Interviewer: How does a small protein grip a helical surface where histidines and charged side chains mingle with exposed alanine and leucine? That is the problem posed by this site on the ribosomal subunit interface protein from Vibrio.

The target sequence: MNINFNTQSIVLSESMRSHCVTKADHLFALHPQATEIFVSIIHHRSYGQYDVELKVHAEHQWCFVKHSGDEFYHVAAEAFSAMTQKLRKQKTKAKKELRDHSLEVEHDE

The starting minibinder: LPAEFERYLRAFSPEQQRIMRRAYEAAPLPEVRAALRQYARITAAMYRENPEEARGGAEELEQDIADIFEYYN

Here is the predicted structure of the unmutated complex.
């Protein structure tokens, strides 16, 4: 799995980078079908806000989340939690749709 | 249980440890057991570096385990 960082107006410390790598590894442990993640971090110094945006490629689809706040580690944690839930919902939706199609249309999948 | 899995669980709360052991024993396939070991390794490292990550408790752990089981079933 590939982890890519993009930063604007911030230089990631080793602690910040390691935190995001650990969170990404945790995400991939739950969703092994994910192949690539882009972690975009922007610091808006004028009003003390961090934006963390995640893009994850899984099963031919891209998933996106963005979270903002005044504490980097909290914002990053919220962004990764939201991505975990989003990938979970995608899998549940796909499984339900597949099952429904089998009941309505054909016995061959 | 494998000795390395038991070592990882030491970073978890007693209730979390019980849940993880039960899940490992219930895992139907070697792939599910391997996924649980990897999850435990990564989560233990995360808890050691930032103990506040463990604050979510057993409910979040059970959801994560369910996600792993559902991927392989």
């Amino acid at each position: 799995m590939n982890i890519n960082f993009n930063t604007q107006s911030i230089v990631l410390s080793e602690s910040m980078r390691s935190h995001c790598v650990t969170k990404a590894d945790h995400l991939f442990a739950l969703h092994p079908q994910a192949t690539e993640i882009f972690v975009s971090i922007i610091h808006h110094r004028s009003y003390g806000q961090y934006d963390v945006e995640l893009k994850v490629h899984a099963e031919h689809q891209w998933c996106f989340v963005k979270h903002s706040g005044d504490e980097f580690y909290h914002v990053a944690a919220e962004a990764f939690s939201a991505m975990t839930q989003k990938l979970r919902k995608q899998k549940t939706k796909a499984k339900k749709e597949l099952r429904d199609h089998s009941l309505e249309v054909e016995h061959d999948e | 249980l494998p000795a390395e899995f038991e070592r990882y669980l030491r970073a978890f709360s007693p209730e979390q440890q019980r849940i993880m052991r039960r899940a490992y024993e219930a895992a139907p396939l070697p792939e599910v057991r391997a996924a649980l070991r990897q999850y435990a390794r990564i989560t233990a490292a995360m808890y050691r570096e930032n103990p506040e990550e463990a604050r979510g408790g057993a409910e979040e752990l059970e959801q994560d385990i369910a996600d792993i089981f559902e991927y392989y079933n």

Designer: Every structure and binding effect here is predicted by computation, not measured. Each trial mutates the baseline, the best binder so far, and only improvements carry forward.

Interviewer: Binder Ala45 has no steady contact, and Glu49 grazes target Ser18 and Thr22. Does changing alanine 45 to lysine and glutamate 49 to glutamine cost affinity?

Designer: No, predicted affinity rises greatly, and both mutations stay. Gln49 hydrogen-bonds to both target residues, while Lys45 brushes Thr22. The amide probably suits those hydroxyls, though neither mutation is tested alone.

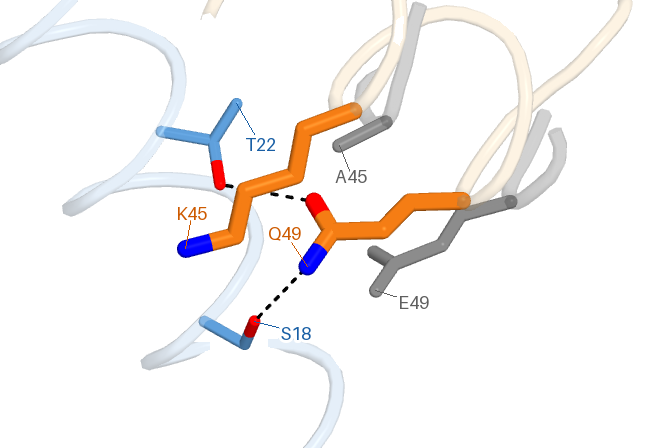
Glutamate 49 to glutamine and alanine 45 to lysine near target Ser18 and Thr22, with old side chains gray, new ones orange and target residues blue. These views use one predicted model apiece and draw its polar contacts as dashes; some don't hold up in repeat predictions, and the text doesn't count them.

Interviewer: Ile68 rests against target Leu30. Is the isoleucine 68 to valine variant worse at binding than the baseline?

Designer: Yes, it's predicted to be worse. Val68 only skims target Ala29 and Leu30. Losing a carbon probably loosens the packing, despite a new backbone hydrogen bond between Glu70 and target Lys95.

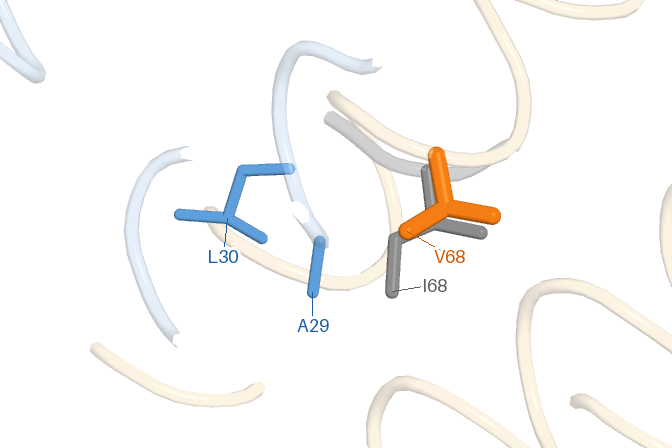
Isoleucine 68 to valine, with target Ala29 and Leu30.

Interviewer: Glu53 forms a salt bridge with target Lys23. How's binding affected by glutamate 53 to aspartate?

Designer: Positively, in the model, so Asp53 stays. The bridge survives, while Gln49 gains packing against target Thr22, and Asn50 against target His19. The shorter acid may draw the helices closer.

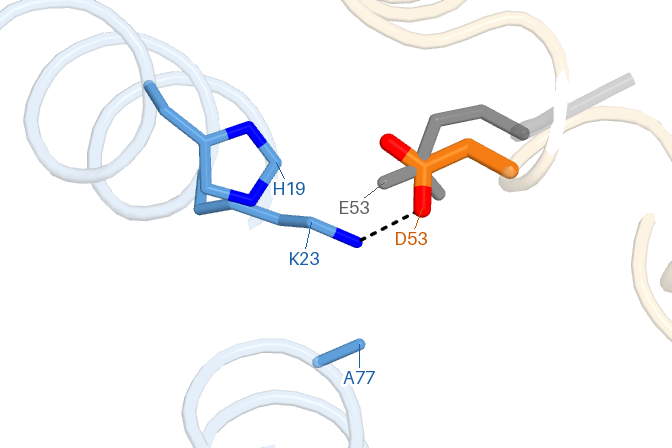
Glutamate 53 to aspartate, with target His19 and Lys23.

Interviewer: Gln49 hydrogen-bonds to target Ser18 and Thr22. Does the glutamine 49 to asparagine variant lose affinity?

Designer: Yes, predicted affinity falls sharply. Asn49 keeps only the Thr22 bond, and Lys45 loses its packing, though Asn50 gains a bond to target His19. The shorter amide apparently cannot span both hydroxyls.

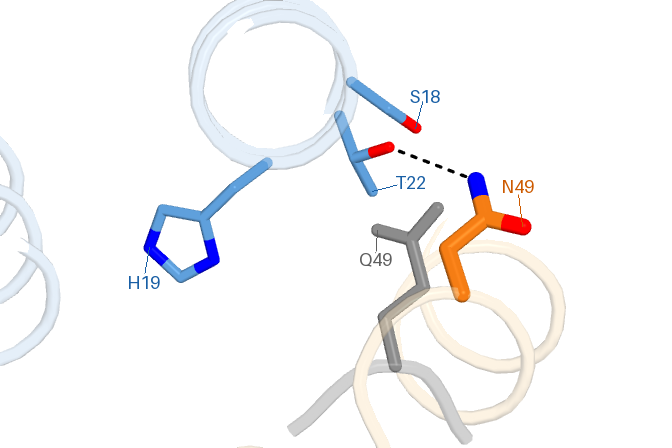
Glutamine 49 to asparagine, with target Ser18, His19 and Thr22.

Interviewer: Binder Ala27 has no steady contact, while Ile42 lies against target Asp25 and His26. Is binding worse with alanine 27 to methionine and isoleucine 42 to leucine?

Designer: Yes, far worse by prediction. Leu42 keeps the same partners and Met27 finds none, so the contacts don't explain it.

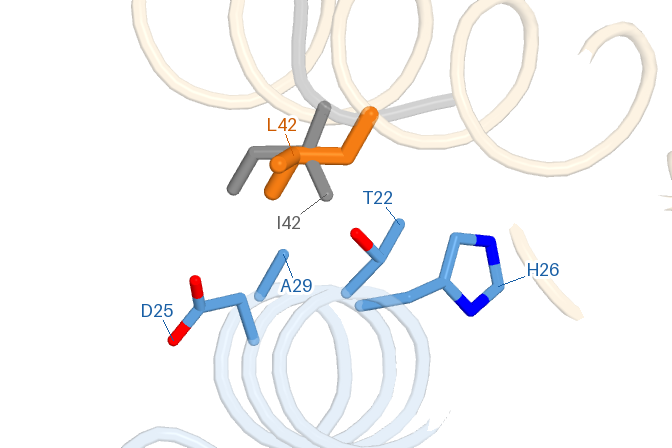
Isoleucine 42 to leucine, with target Asp25 and His26.

Interviewer: Binder Arg33 lacks a steady partner, and Glu70 has a backbone hydrogen bond with target Lys95. How's binding affected by arginine 33 to valine and glutamate 70 to alanine?

Designer: It isn't, really, in the model, so the baseline stands. Val33 stays uninvolved, Ala70 grazes Lys95, and Tyr71 gains packing on target Gln33. Neither old side chain seems essential.

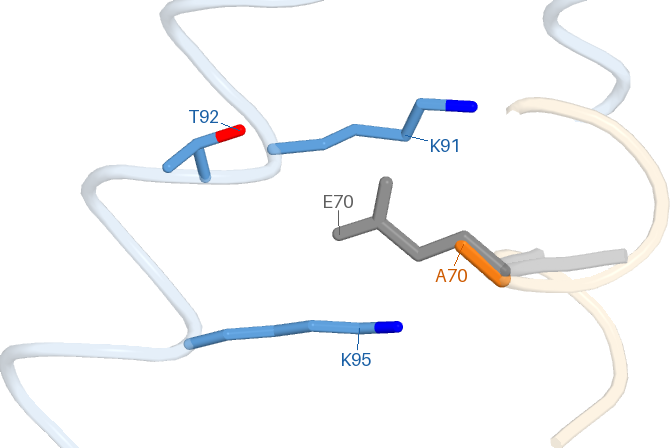
Glutamate 70 to alanine, with target Lys91 and Lys95.

Interviewer: Tyr39 covers target His26 and Leu30, and Gln63 brushes target Arg88. Is affinity lost with tyrosine 39 to histidine and glutamine 63 to tyrosine?

Designer: Yes, the predicted loss is large, and no reliable binding arrangement emerges. A smaller, more polar ring may cover Leu30 poorly, but Tyr63 could also be responsible.

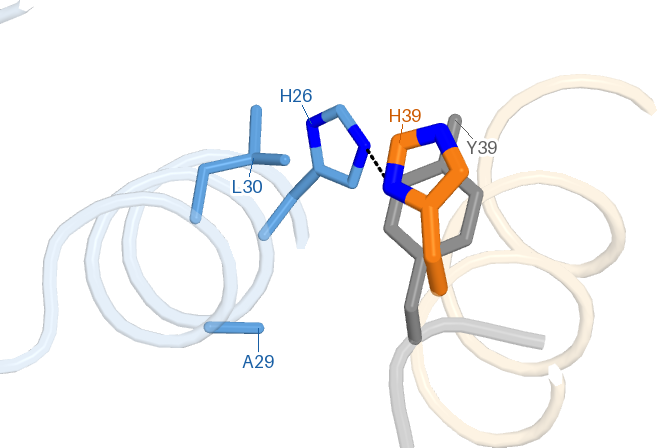
Tyrosine 39 to histidine, with target His26 and Leu30.

Interviewer: Binder Pro28, in a loop, has no steady contact. Asp67 packs and pairs charges with target Arg88, and shares a backbone hydrogen bond with target Lys91. Is binding worse with proline 28 to glycine and aspartate 67 to glutamate?

Designer: Yes, much worse as computed, and the binder's placement becomes uncertain. Glycine might loosen the loop, or the longer acid might misplace its charge.

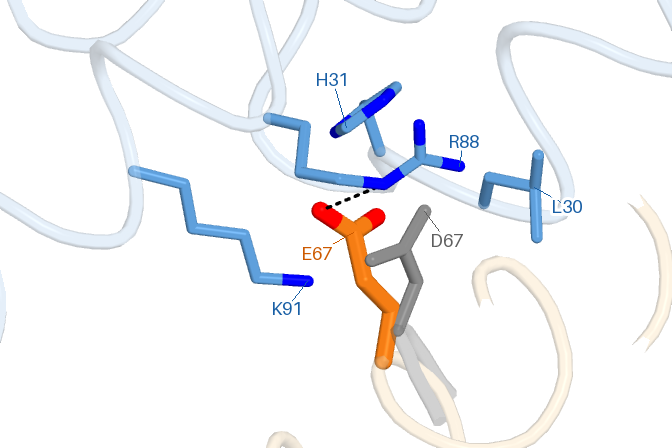
Aspartate 67 to glutamate, with target Arg88 and Lys91.

Interviewer: Binder Arg33 still has no steady partner. How's binding affected by arginine 33 to proline?

Designer: Hardly at all, by prediction, so arginine remains. Pro33 makes no lasting contact either. Proline often breaks helices, but may be tolerated this near the start of one.

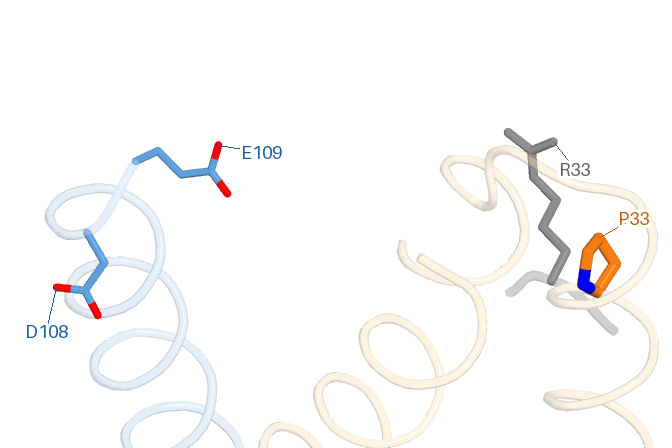
Arginine 33 to proline, with target Asp108 and Glu109.

Interviewer: Binder Pro30, earlier in that helix, also lacks steady contact. Does the proline 30 to arginine variant lose affinity?

Designer: Yes, predicted affinity drops. Arg30 finds no partner, so contacts offer no explanation. Perhaps proline helps define the helix's beginning.

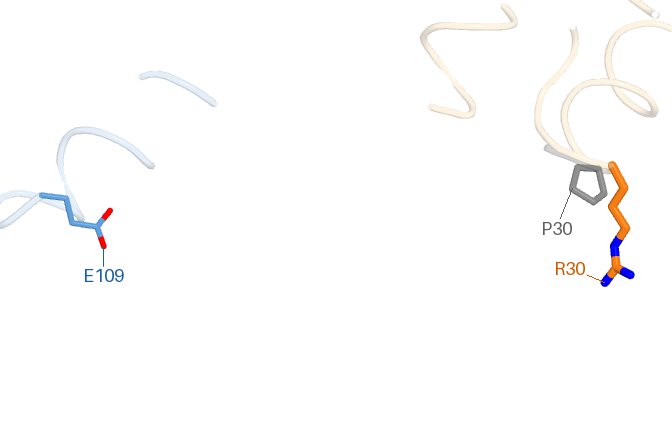
Proline 30 to arginine, with target Glu109.

Interviewer: Neither Gln38 nor Glu62 steadily touches the target. Is binding worse with glutamine 38 to phenylalanine and glutamate 62 to arginine?

Designer: No, it's predicted to be better, and both join the baseline. Phe38 and Tyr39 now press on target Ala29, while Arg62 remains uninvolved. Burying that methyl group plausibly helps, though the charge reversal may contribute.

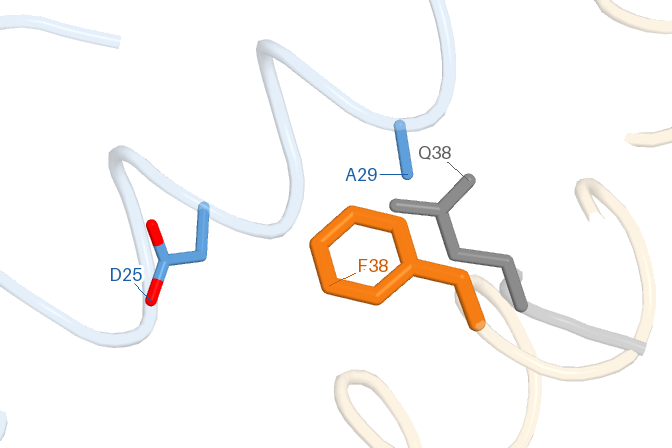
Glutamine 38 to phenylalanine, with target Asp25 and Ala29.

Interviewer: Phe38 covers target Ala29, and Gln49 bonds to target Ser18 and Thr22. How's binding affected by phenylalanine 38 to glutamate and glutamine 49 to leucine?

Designer: Very negatively, in the model. Glu38 loses contact, Leu49 merely grazes Ser18 and Thr22, and binder Tyr39 and Lys45 lose some packing. Uncovering the alanine and removing hydrogen bonds could both hurt.

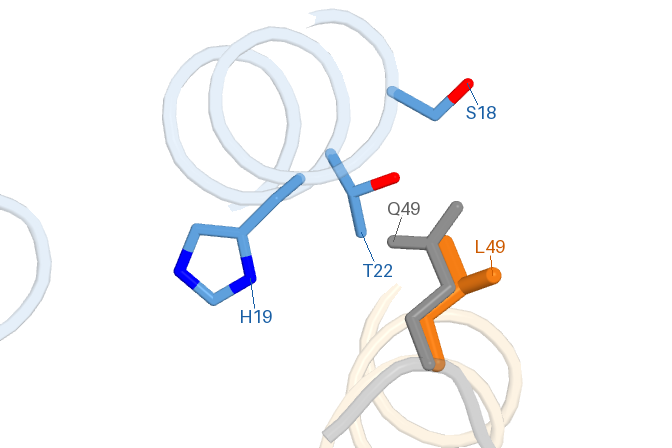
Glutamine 49 to leucine, with target Ser18 and Thr22.

Interviewer: Ile68 meets target Leu30, and Glu70 now forms a salt bridge with target Lys95. Does changing isoleucine 68 to glutamate and glutamate 70 to phenylalanine cost affinity?

Designer: Yes, predicted affinity plunges, with no dependable pose. Burying a charge against leucine is probably costly, although Phe70 may share the blame.

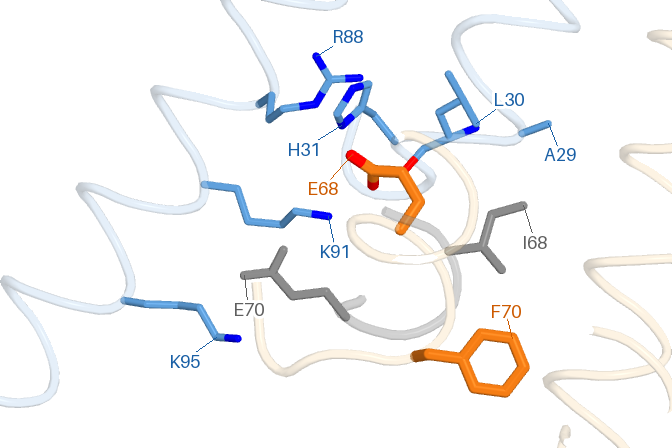
Isoleucine 68 to glutamate and glutamate 70 to phenylalanine, overlaid on the earlier pose, with target Leu30 and Lys95.

Interviewer: Asp67 pairs with target Arg88, and Glu70 with target Lys95. Is binding worse with aspartate 67 to arginine and glutamate 70 to leucine?

Designer: Yes, worse as modelled. Both salt bridges vanish, as does some packing on target His19 and His26. Leu70 lies against target Lys91 and Lys95, while Arg67 sits against Arg88, where like charges probably repel.

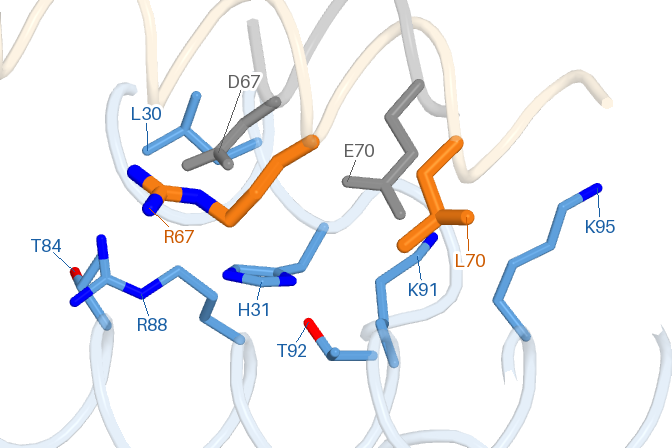
Aspartate 67 to arginine and glutamate 70 to leucine, with target Arg88, Lys91 and Lys95.

Interviewer: Binder Ala11 and Asn73 have no steady contacts. How's binding affected by alanine 11 to glycine and asparagine 73 to glutamine?

Designer: Positively, by prediction, and both are kept. Gly11 stays off the interface and Gln73 brushes target Lys95. Target His19 trades packing with binder Asn50 for hydrogen bonds with Gln49 and Asp53, suggesting an indirect benefit.

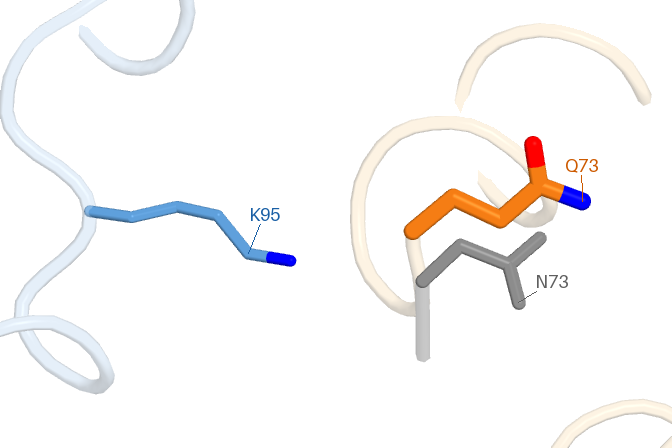
Asparagine 73 to glutamine, with target Lys95.

Interviewer: Met46 nestles among target Thr22, Lys23 and His26, and Gln49 bonds to target Ser18, His19 and Thr22. Is affinity lost with methionine 46 to tyrosine and glutamine 49 to asparagine?

Designer: Yes, the computed loss is severe, and the pose is unresolved. Asn49 alone already fares badly, so whether the bulky tyrosine adds harm is unclear.

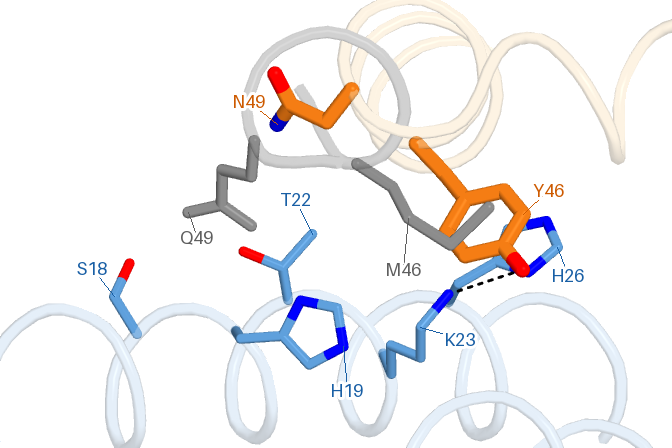
Methionine 46 to tyrosine and glutamine 49 to asparagine, with target Ser18, Thr22 and His26.

Interviewer: Phe38 rests on target Ala29. Is the phenylalanine 38 to tyrosine variant worse at binding?

Designer: No, they're predicted to be comparable, so phenylalanine stays. Tyr38 covers the same alanine, suggesting the ring is what matters, though Asp67 loses its backbone bond with target Lys91.

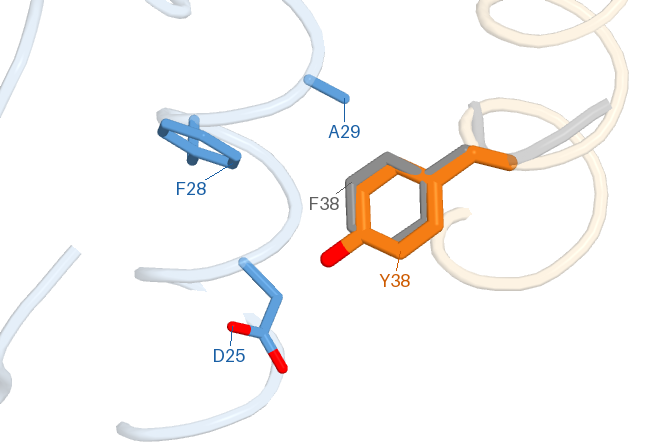
Phenylalanine 38 to tyrosine, with target Phe28 and Ala29.

Interviewer: Tyr39 spans target His26, Ala29 and Leu30. How's binding affected by tyrosine 39 to phenylalanine?

Designer: It isn't, really, as computed, so tyrosine stays. Phe39 keeps those partners, making the hydroxyl look dispensable. Glu70 regains its bridge to target Lys95, while Gln63 loses packing on target Arg88.

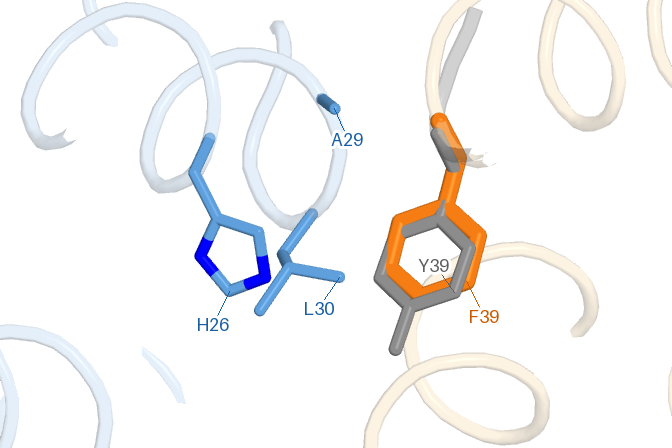
Tyrosine 39 to phenylalanine, with target His26, Ala29 and Leu30.

Interviewer: Ile68 contacts target Leu30, and Glu70 skims target Thr92 and Lys95. Does changing isoleucine 68 to leucine and glutamate 70 to tyrosine cost affinity?

Designer: Yes, predicted affinity falls steeply. Leu68 leaves Leu30 and grazes target Ala29, Tyr70 leans on target Lys91, and the bonds to target His19 disappear. Isoleucine's shape may matter, but the two effects aren't separated.

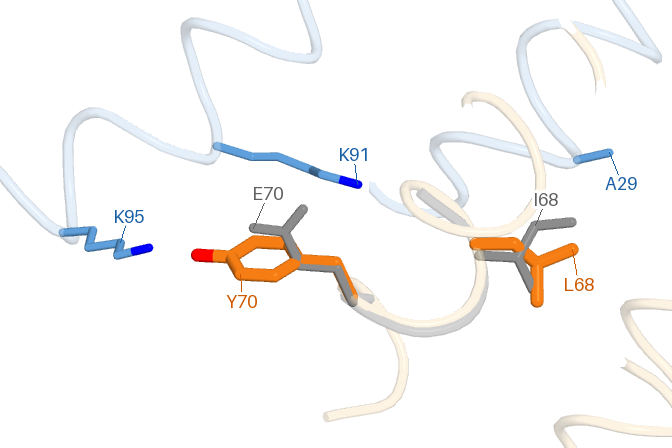
Isoleucine 68 to leucine and glutamate 70 to tyrosine near target Ala29 and Lys91, with the old binder overlaid on the new pose.

Interviewer: Which design is best overall?

Designer: The one carrying Gly11, Phe38, Lys45, Gln49, Asp53, Arg62 and Gln73. It is predicted to bind far better than the start, with a confidently modelled interface.

Its sequence: LPAEFERYLRGFSPEQQRIMRRAYEAAPLPEVRAALRFYARITAKMYRQNPEDARGGAEELRQDIADIFEYYQ

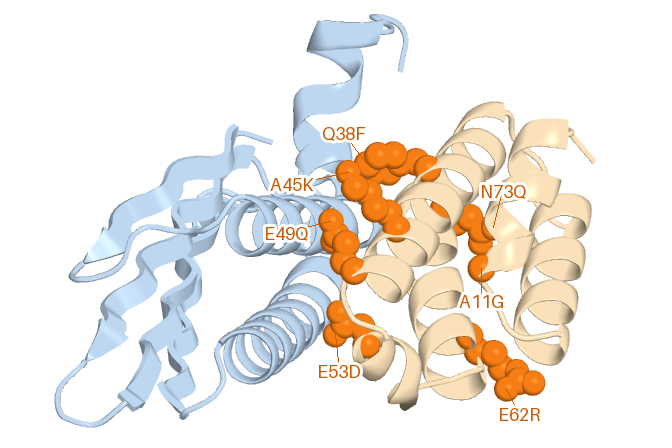
The final complex, with the target pale blue, the binder pale orange and side chains that differ from the start as orange spheres.

Interviewer: What does this target want from a binder?

Designer: The predictions favor a hydrophobic center with polar flanks. Centrally, aromatic rings at binder positions 38 and 39 cover target His26, Ala29 and Leu30, with Ile68 also meeting Leu30. Binder Ile42 and Met46 extend the packing around target His26.

On one flank, they favor glutamine at 49 for target Ser18, His19 and Thr22, and aspartate at 53 for target His19 and Lys23. On the other, they favor keeping Asp67 opposite target Arg88. Binder position 33 looks tolerant, and 70 accepts alanine.

They disfavor shortening binder Gln49 or Ile68, or putting arginine at 30. Less certainly, since the evidence comes from paired mutations, they disfavor acids at 38 or 68, a positive charge at 67, and leucine in place of isoleucine at 42 or 68.